The target is a protein from Chloroflexota that contains an NADH:ubiquinone oxidoreductase 30 kDa subunit domain. Its binding site spans a strand surface, part of a helix and a long loop region.

Target sequence: MTTERNLLHAQSILGDLTTDWSQPAPDRYDAFVQPDNLVAVVTTLHQDRWGYLAAITGLDKGPEVGEFEVLYHFCADAAVLTLRVIIDRADPVMPSICGVMLYASPYERETGEMLGITFAGTPDDAWLFLPDDWQSEVFPLRKDAVLNGNGGGDA

The binder is a 68-residue minibinder that meets this site with two helices.

Starting sequence: DFIKRYRIRLSIFRDYKEDFERPAKVYGKIFILVLKRMESKGNSPSDESKLISLADRVVMYREAASER

Modelled complex:
């Protein structure tokens, strides 16, 4: 099965759960997914055995835009399907996909501690990166975070 | 596989024109803070695990930035 046919198959099985499909690279499709549809999309891919979750990436669009974008990168051989989810920076809640794929847990934990995004239903929200004495309301990957004098090590 | 996951992230960040240097600096600063904490307060398994995770991210994001 060619890479493009593999990606077209993914597009077909996801149907109206996804929108605004694009091809930013020869072996990659992107699609937008509303937060309320994310678990259904991931479940559909999982049940079809379409690839595996390779990474979750959180992007802060800044306080002026007021959005986070959370990227779910699925790989099937050479094909990459990136699901793009936009959430409100002021109320940053994502549904957890750990109920479908427990191995998503470290990616959700990282994204949560670094950006302050809540993954509702995630099984473990202990920190993977931040030192134990870090100031918990500081999310260091946010574009407006100030790291001088932040974090417990410099006090 | 670590190498495959790493290459996917490099490819994706290249295409989005995101500022990859900022994440590298953030993880690097936190790495130094954890290291200083260990030097002043002694080693702990928690801090050692975090250093490994932070180093991995510093390498990943620096490579993403350099491919731009």
């Amino acid at each position: 099965m060619t890479t493009e046919r593999n990606l077209l198959h993914a597009q077909s099985i996801l149907g109206d759960l996804t929108t605004d499909w694009s091809q930013p690279a020869p072996d990659r499709y992107d699609a937008f997914v509303q937060p309320d549809n994310l678990v259904a999309v991931v479940t559909t891919l999982h049940q079809d055995r379409w690839g595996y979750l390779a990474a979750i990436t959180g992007l802060d669009k800044g306080p002026e835009v007021g959005e986070f974008e959370v990227l779910y990168h699925f790989c099937a051989d050479a094909a990459v399907l990136t699901l793009r989810v936009i959430i409100d920076r002021a109320d940053p809640v994502m549904p957890s996909i750990c109920g479908v794929m427990l191995y998503a847990s470290p990616y959700e934990r990282e994204t949560g501690e670094m950006l302050g995004i809540t993954f509702a239903g995630t099984p473990d929200d202990a920190w993977l990166f931040l030192p134990d004495d870090w100031q918990s309301e500081v999310f260091p990957l946010r574009k407006d975070a100030v790291l001088n004098g932040n974090g417990g090590g410099d006090a | 596989d670590f190498i495959k996951r790493y290459r996917i992230r490099l490819s994706i960040f290249r295409d989005y024109k995101e500022d990859f240097e900022r994440p590298a600096k953030v993880y690097g600063k936190i790495f130094i803070l954890v290291l200083k904490r260990m030097e002043s307060k002694g080693n702990s398994p928690s801090d050692e695990s975090k250093l490994i995770s932070l180093a991995d991210r510093v390498v990943m994001y620096r490579e993403a930035a350099s491919e731009r």

At the outset, binder helix 1 runs across the target's strands, near R28 and H73, and on to its loop residues W134, P140 and L141. Helix 2 lies against the target's F129, between E110 and D132. Each mutant carries replacements in the binder and is compared with the incumbent, the best design so far. All structures and outcomes here are computed predictions about the interface, not measurements.

How would you characterise the impact of K50R/R57Q on the bound state? It is predicted to be destabilised. Both positions lie in helix 2. R50 keeps the lysine's salt bridge to target D132 and its hydrogen bond to the L130 backbone, while trading L128 for P131. Q57 still touches target F129, but offers E110 a neutral hydrogen bond in place of a salt bridge. Losing that charge pair is a plausible cost, though neither replacement is tested alone. The starting design remains the incumbent.

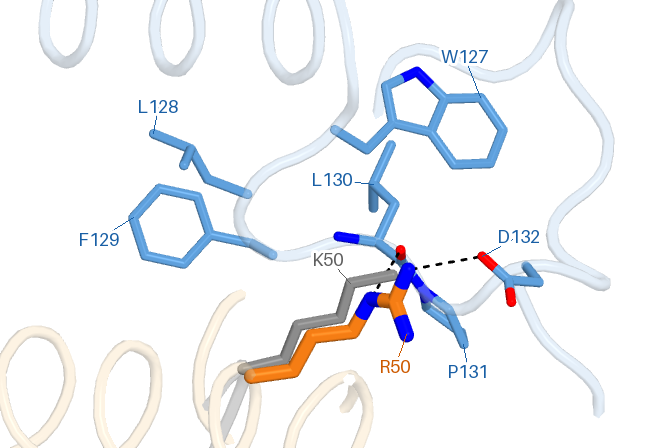
K50R beside target residues W127 to D132, with the old side chain in gray, the new one in orange and the target in blue. Each close-up shows one of several predicted models, with close polar atoms joined by dashes; a bond that most other predictions lack is treated as absent in the text.

Say whether I8D/V26I raises binding. It does, according to the prediction. In helix 1, D8 stays against target C75 and adds a hydrogen bond to Y52, which isoleucine's side chain cannot make. Further along, I26 keeps the valine's contacts with target P140 and L141 and, being a carbon longer, reaches L147. Either gain could matter, and both replacements pass into the new incumbent.

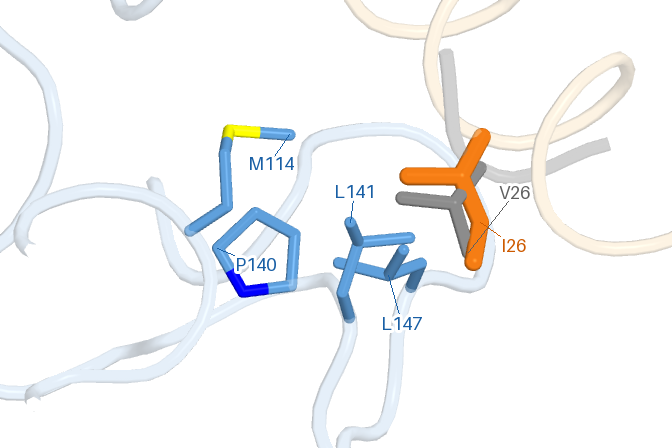
V26I with target M114, P140, L141 and L147.

Compared with the incumbent, does Y16W/L54W improve binding to the target? No, predicted binding declines sharply. In helix 1, W16 spreads over more of the strand surface, including target L59 and R84, but gives up the tyrosine's hydrogen bond to target D30. In helix 2, W54 adds contact with target M114 and a hydrogen bond to the F129 backbone. Meanwhile, the binder's S11 loses its hydrogen bond to target R28. The bulky rings may disturb their neighbours, though their effects cannot be separated.

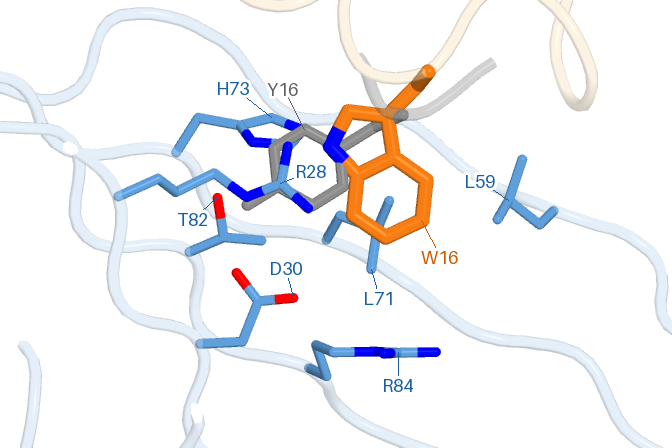
Y16W among target R28, D30, L59, L71, H73 and R84.

Might L54I make this a weaker binder? Yes, it is predicted to be weaker. Leucine and isoleucine both rest against target F129 from helix 2, so the contacts do not explain the decline. Isoleucine branches at the beta carbon, close to the backbone, and that shape may fit poorly here.

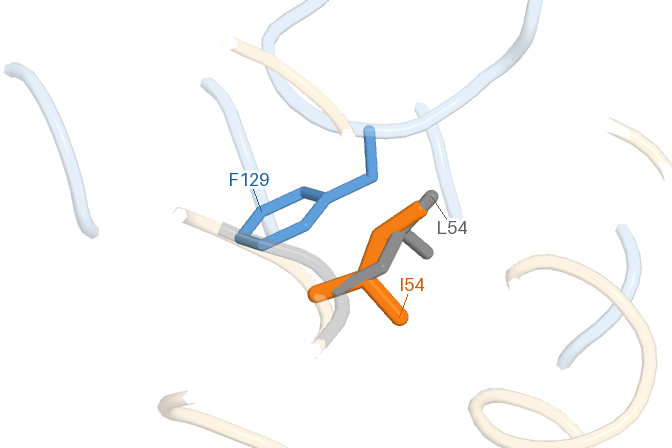
L54I next to target F129.

What does K4L do to the bound state? The prediction is that it destabilises it. Near the beginning of helix 1, K4 lies against target D77 and donates a hydrogen bond to its backbone. Leucine has no such donor in its side chain and finds no lasting partner, which probably accounts for the decline.

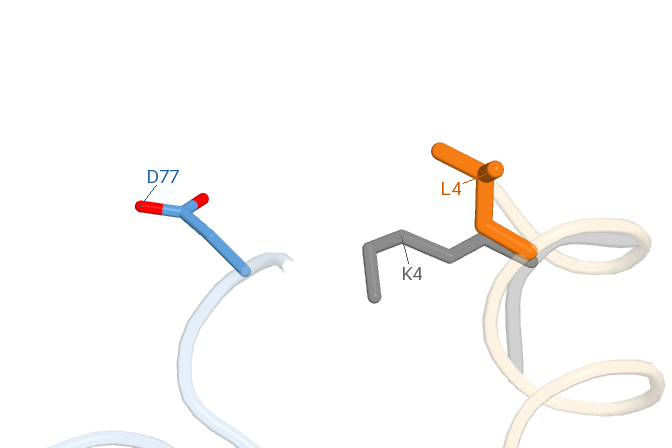
K4L near target D77.

Does R22A/L54V raise binding? It doesn't; it lowers predicted binding by a large margin. From helix 1, R22 hydrogen-bonds to the backbone of target L141 and R142, whereas alanine makes no steady contact. V54 still meets target F129 but is beta-branched, like the isoleucine tried there. The binder's I30 also loses touch with target W134. Both replacements are plausible contributors.

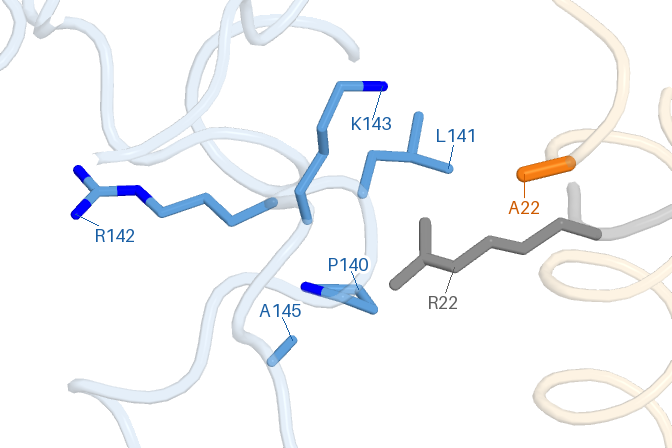
R22A beside target P140, L141, R142 and K143.

Set against the incumbent, does R9Q/I30L bind better? No, predicted binding is on a par. In helix 1, R9 lies against target A54 and A55, while Q9 hydrogen-bonds to that A54's backbone and to Y107. L30 keeps target W134 and exchanges P140 for M114 and L130, so it remains in hydrophobic surroundings. Each replacement swaps one set of partners for another, and neither is retained.

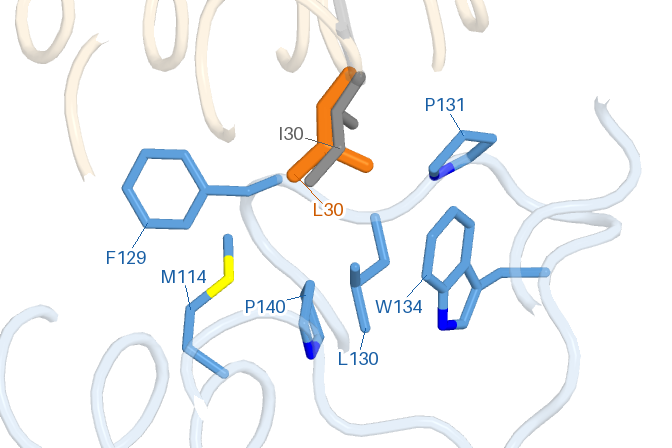
I30L among target M114, L130, W134 and P140.

Would D15Y make the binder weaker? Not weaker, just equivalent in the prediction. D15, in helix 1, forms a salt bridge with target R28. Tyrosine gives up the charge but still lies against R28, and reaches target P24, hydrogen-bonding to its backbone. The new contacts may offset the lost bridge. The incumbent keeps D15.

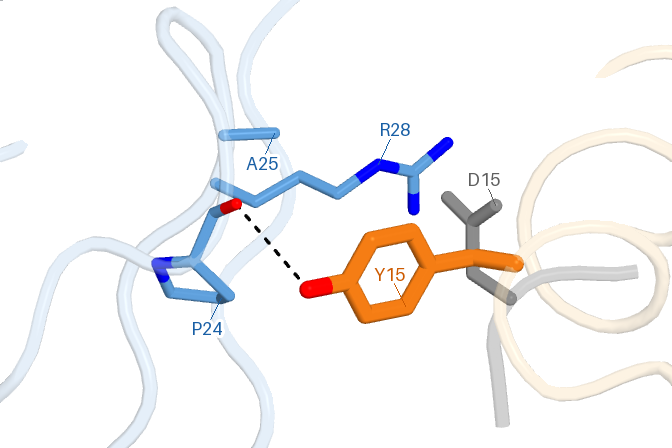
D15Y with target P24, A25 and R28.

How would you describe the effect of S11R on the bound state? It is predicted to be stabilised. The helix 1 serine hydrogen-bonds to target R28, whereas the longer arginine reaches the backbone of target A78 in a loop. Nearby, the binder's I12 gains a backbone hydrogen bond to R28 and contact with C75, and its F13 meets target T57. The benefit may come from both the new link and this closer seating of the helix. S11R joins I8D/V26I in the incumbent.

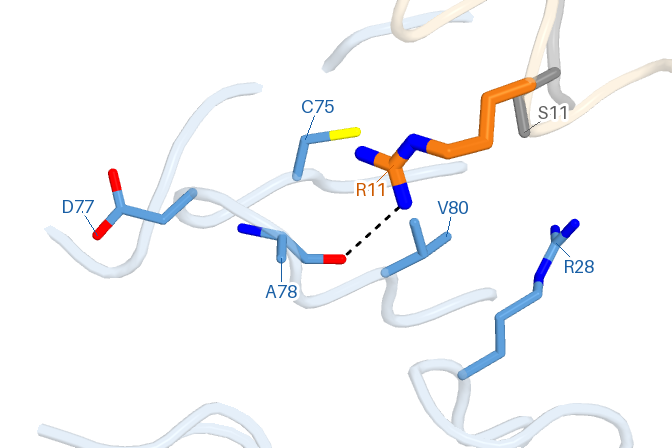
S11R with target R28, C75, D77, A78 and V80.

Say whether V34I/L54N raises binding. It doesn't; predicted binding is flat. In helix 1, I34 touches target P131 just as valine does. In helix 2, N54 stays against target F129 and adds a hydrogen bond to its backbone. Helix 2 gains contacts with target W127 and L128, but helix 1 loses some with L59 and T57, perhaps cancelling the gain. The incumbent stands.

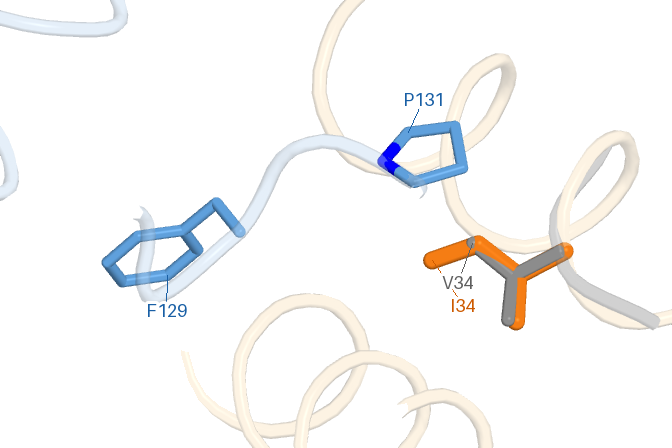
V34I with target F129 and P131.

Could you tell me if I30L/S53L improves on the incumbent? No, the two are expected to bind about equally. L30 again touches target M114 in place of P140, keeping L130 and W134. In helix 2, L53 extends the serine's contact with target F129 to L128. That extra hydrophobic contact brings no evident net gain, and the pair is not carried forward.

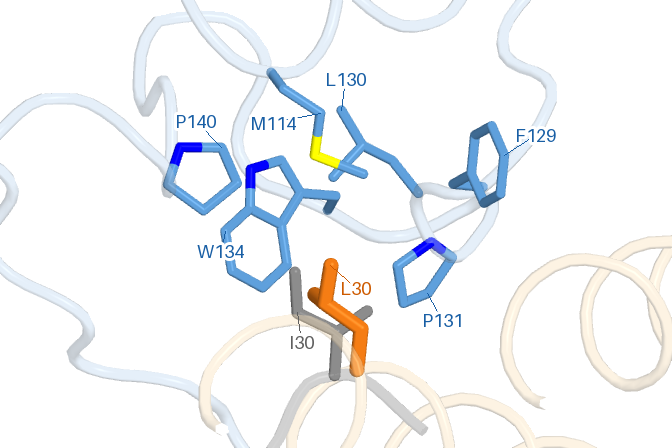
I30L with target M114, F129, L130, W134 and P140.

Does D15Y weaken the binder now that R11 is present? No, it is modelled as equivalent. Tyrosine again trades the salt bridge to target R28 for contact with R28 and P24, including the hydrogen bond to the P24 backbone. The binder's neighbouring Y16 loses touch with R28. The bridge appears replaceable in this background too.

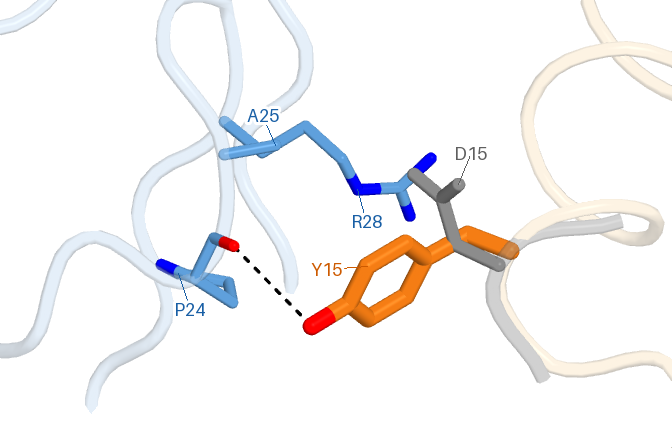
D15Y beside target P24, A25 and R28.

What is the impact of L54N alone on the bound state? It is essentially unaltered in the prediction. Asparagine keeps the contact with target F129 and hydrogen-bonds to its backbone, while helix 1 loses contacts with target L59, T57 and L147. Position 54 therefore need not be hydrophobic. Asparagine, like leucine, branches beyond the beta carbon, which supports the idea that shape matters here.

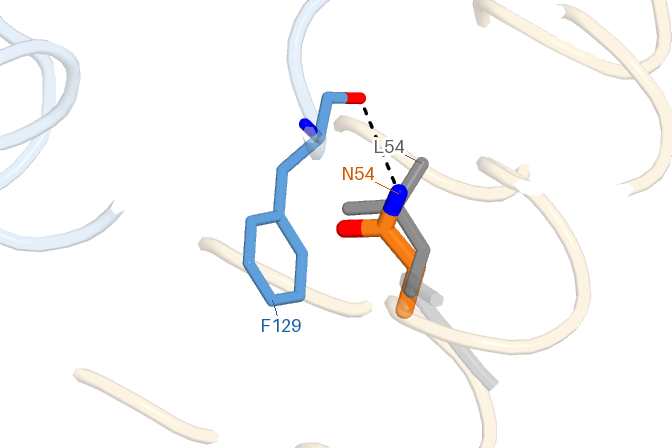
L54N against target F129.

Does S46R raise binding? It doesn't; computed binding stays level. In helix 2, the serine's hydrogen bond to target D132 becomes a salt bridge, and the binder's D47 no longer sits close to that like charge. Both changes look favourable, so the contacts do not explain the flat result. Salt bridges exposed to water often contribute little, which may apply here.

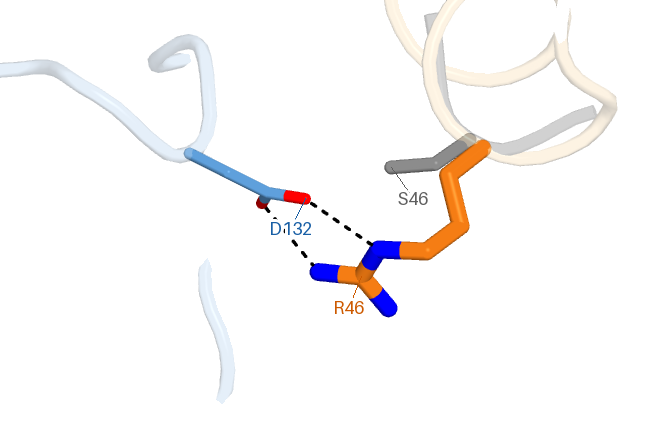
S46R near target D132.

Relative to the incumbent, does Y6F/S46R bind better? No, predicted binding is much the same. Neither tyrosine nor phenylalanine at position 6 of helix 1 makes steady contact with the target, so removing the hydroxyl changes little at the interface. R46 again pairs with target D132 without a net benefit. The incumbent keeps Y6 and S46.

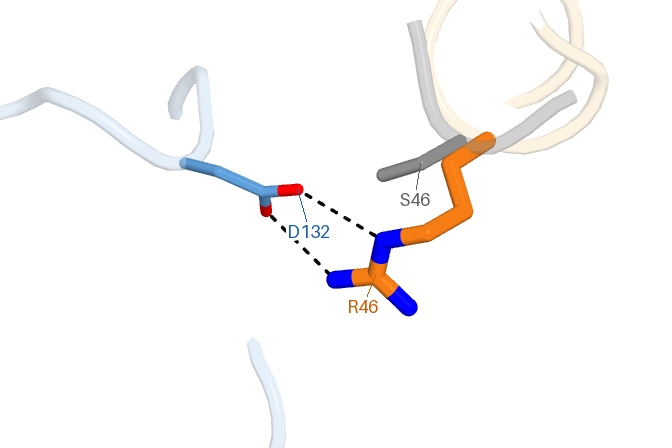
S46R with target D132.

I wonder whether I30V makes this a weaker binder. Yes, it is predicted to be much weaker. From helix 1, I30 touches target L130, W134 and P140. Valine, one carbon shorter, reaches only P140. Elsewhere, the binder's R22 loses a hydrogen bond to the P140 backbone, and its Y61 loses one to target E110. Since the leucine-containing mutants hold level, the likely cause is that valine is too small to fill this hydrophobic patch.

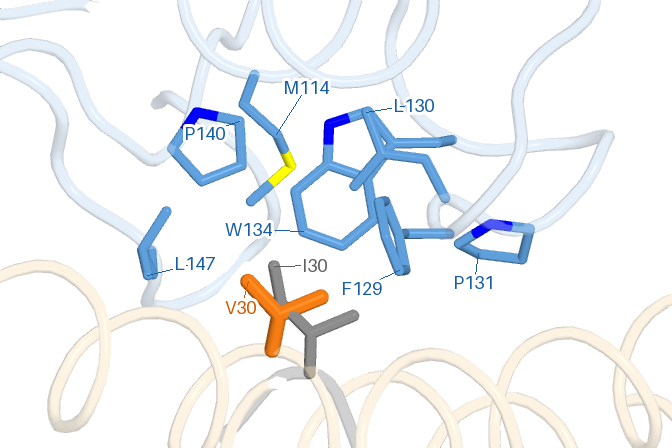
I30V among target M114, L130, W134, P140 and L147.

How does D15F affect the bound state? It is predicted to leave it about as stable. Phenylalanine lies against target P24, A25 and R28, with neither the aspartate's salt bridge nor the tyrosine's hydrogen bond. An aromatic ring alone seems enough to stand in for the charge pair, though not to improve on it.

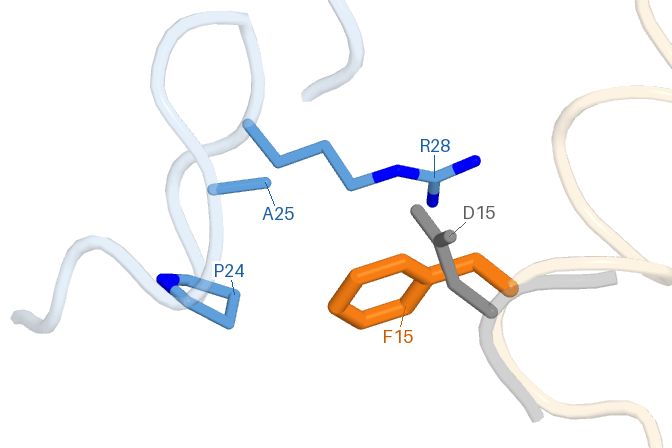
D15F against target P24, A25 and R28.

Say whether R5K/L33E raises binding. It doesn't; the prediction is flat. In helix 1, K5 preserves both the arginine's positive charge and its contact with target Y52. L33 only grazes target W134 and N150, and E33 merely brushes G149. Position 33 is probably too peripheral for the new charge to matter much. Neither replacement is kept.

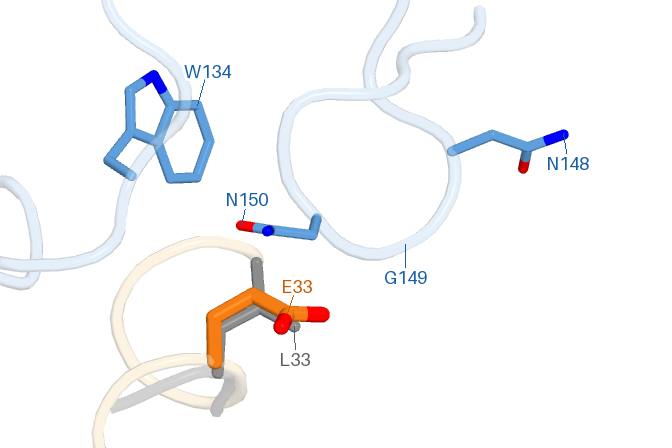
L33E near target W134, N148, G149 and N150.

Does L33V/R37K bind the target better than the incumbent does? No, they are on a par in the prediction. In helix 1, V33 settles against target N150, which leucine only skims. K37 touches target D133 without the arginine's salt bridge, and the binder's S46 loses its hydrogen bond to target D132. These polar links seem to carry little weight, although the two replacements could be offsetting each other.

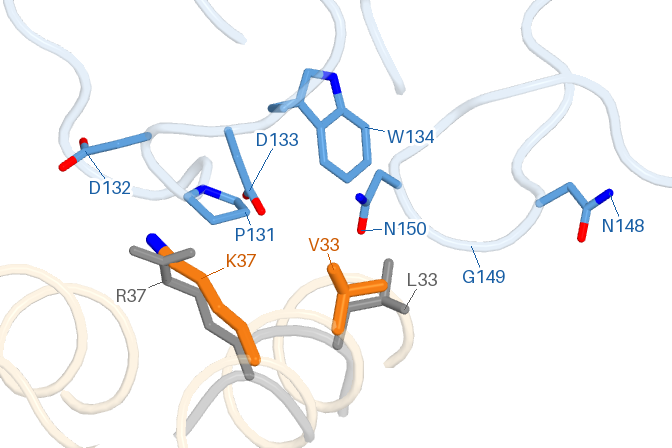
L33V/R37K with target D132, D133, W134 and N150.

The best design overall carries I8D/S11R/V26I. It is predicted to bind far better than the starting design, and its modelled interface is a confident one.

Final sequence: DFIKRYRDRLRIFRDYKEDFERPAKIYGKIFILVLKRMESKGNSPSDESKLISLADRVVMYREAASER

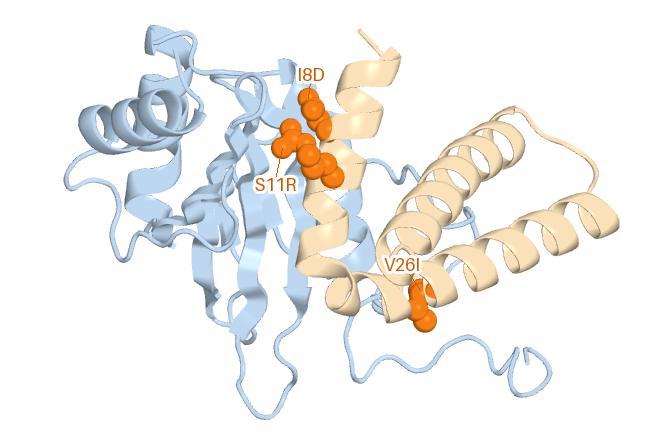
The whole final complex, with the target in pale blue, the binder in pale orange and the side chains that differ from the start as orange spheres.

For this target, the predictions favour a well-filled hydrophobic centre. Binder positions 26 and 30 face target L130, W134, P140, L141 and L147. Position 30 needs isoleucine, or apparently leucine, and valine there is the clearest thing to avoid. Isoleucine at 26 is favoured as part of a pair with D8. The binder's Y27, never varied, lies against target M114 and F129 and hydrogen-bonds to E110. Position 54, also beside F129, accepts leucine or asparagine, while the mutants with a beta-branched residue or tryptophan there are all predicted to bind worse.

Around that centre, the predictions favour polar side chains that reach specific partners: binder D8 to target Y52, and binder R11 to the target's A78 backbone. Lysine is preferred to leucine at position 4, although its contact with target D77 is not a steady feature of the final model. It also seems prudent to keep binder Y16 for target D30, R22 for the target's P140 to R142 backbone, K50 for target D132 and R57 for target E110, though the evidence for these comes only from paired replacements.

Positions 15 and 46 have more freedom, as do 5, 6, 9, 33, 34, 37 and 53 in the combinations tried. Added bulk or another salt bridge is no guarantee of better predicted binding, so the models favour fitting the hydrophobic centre closely and preserving the hydrogen bonds to the target's loop backbones.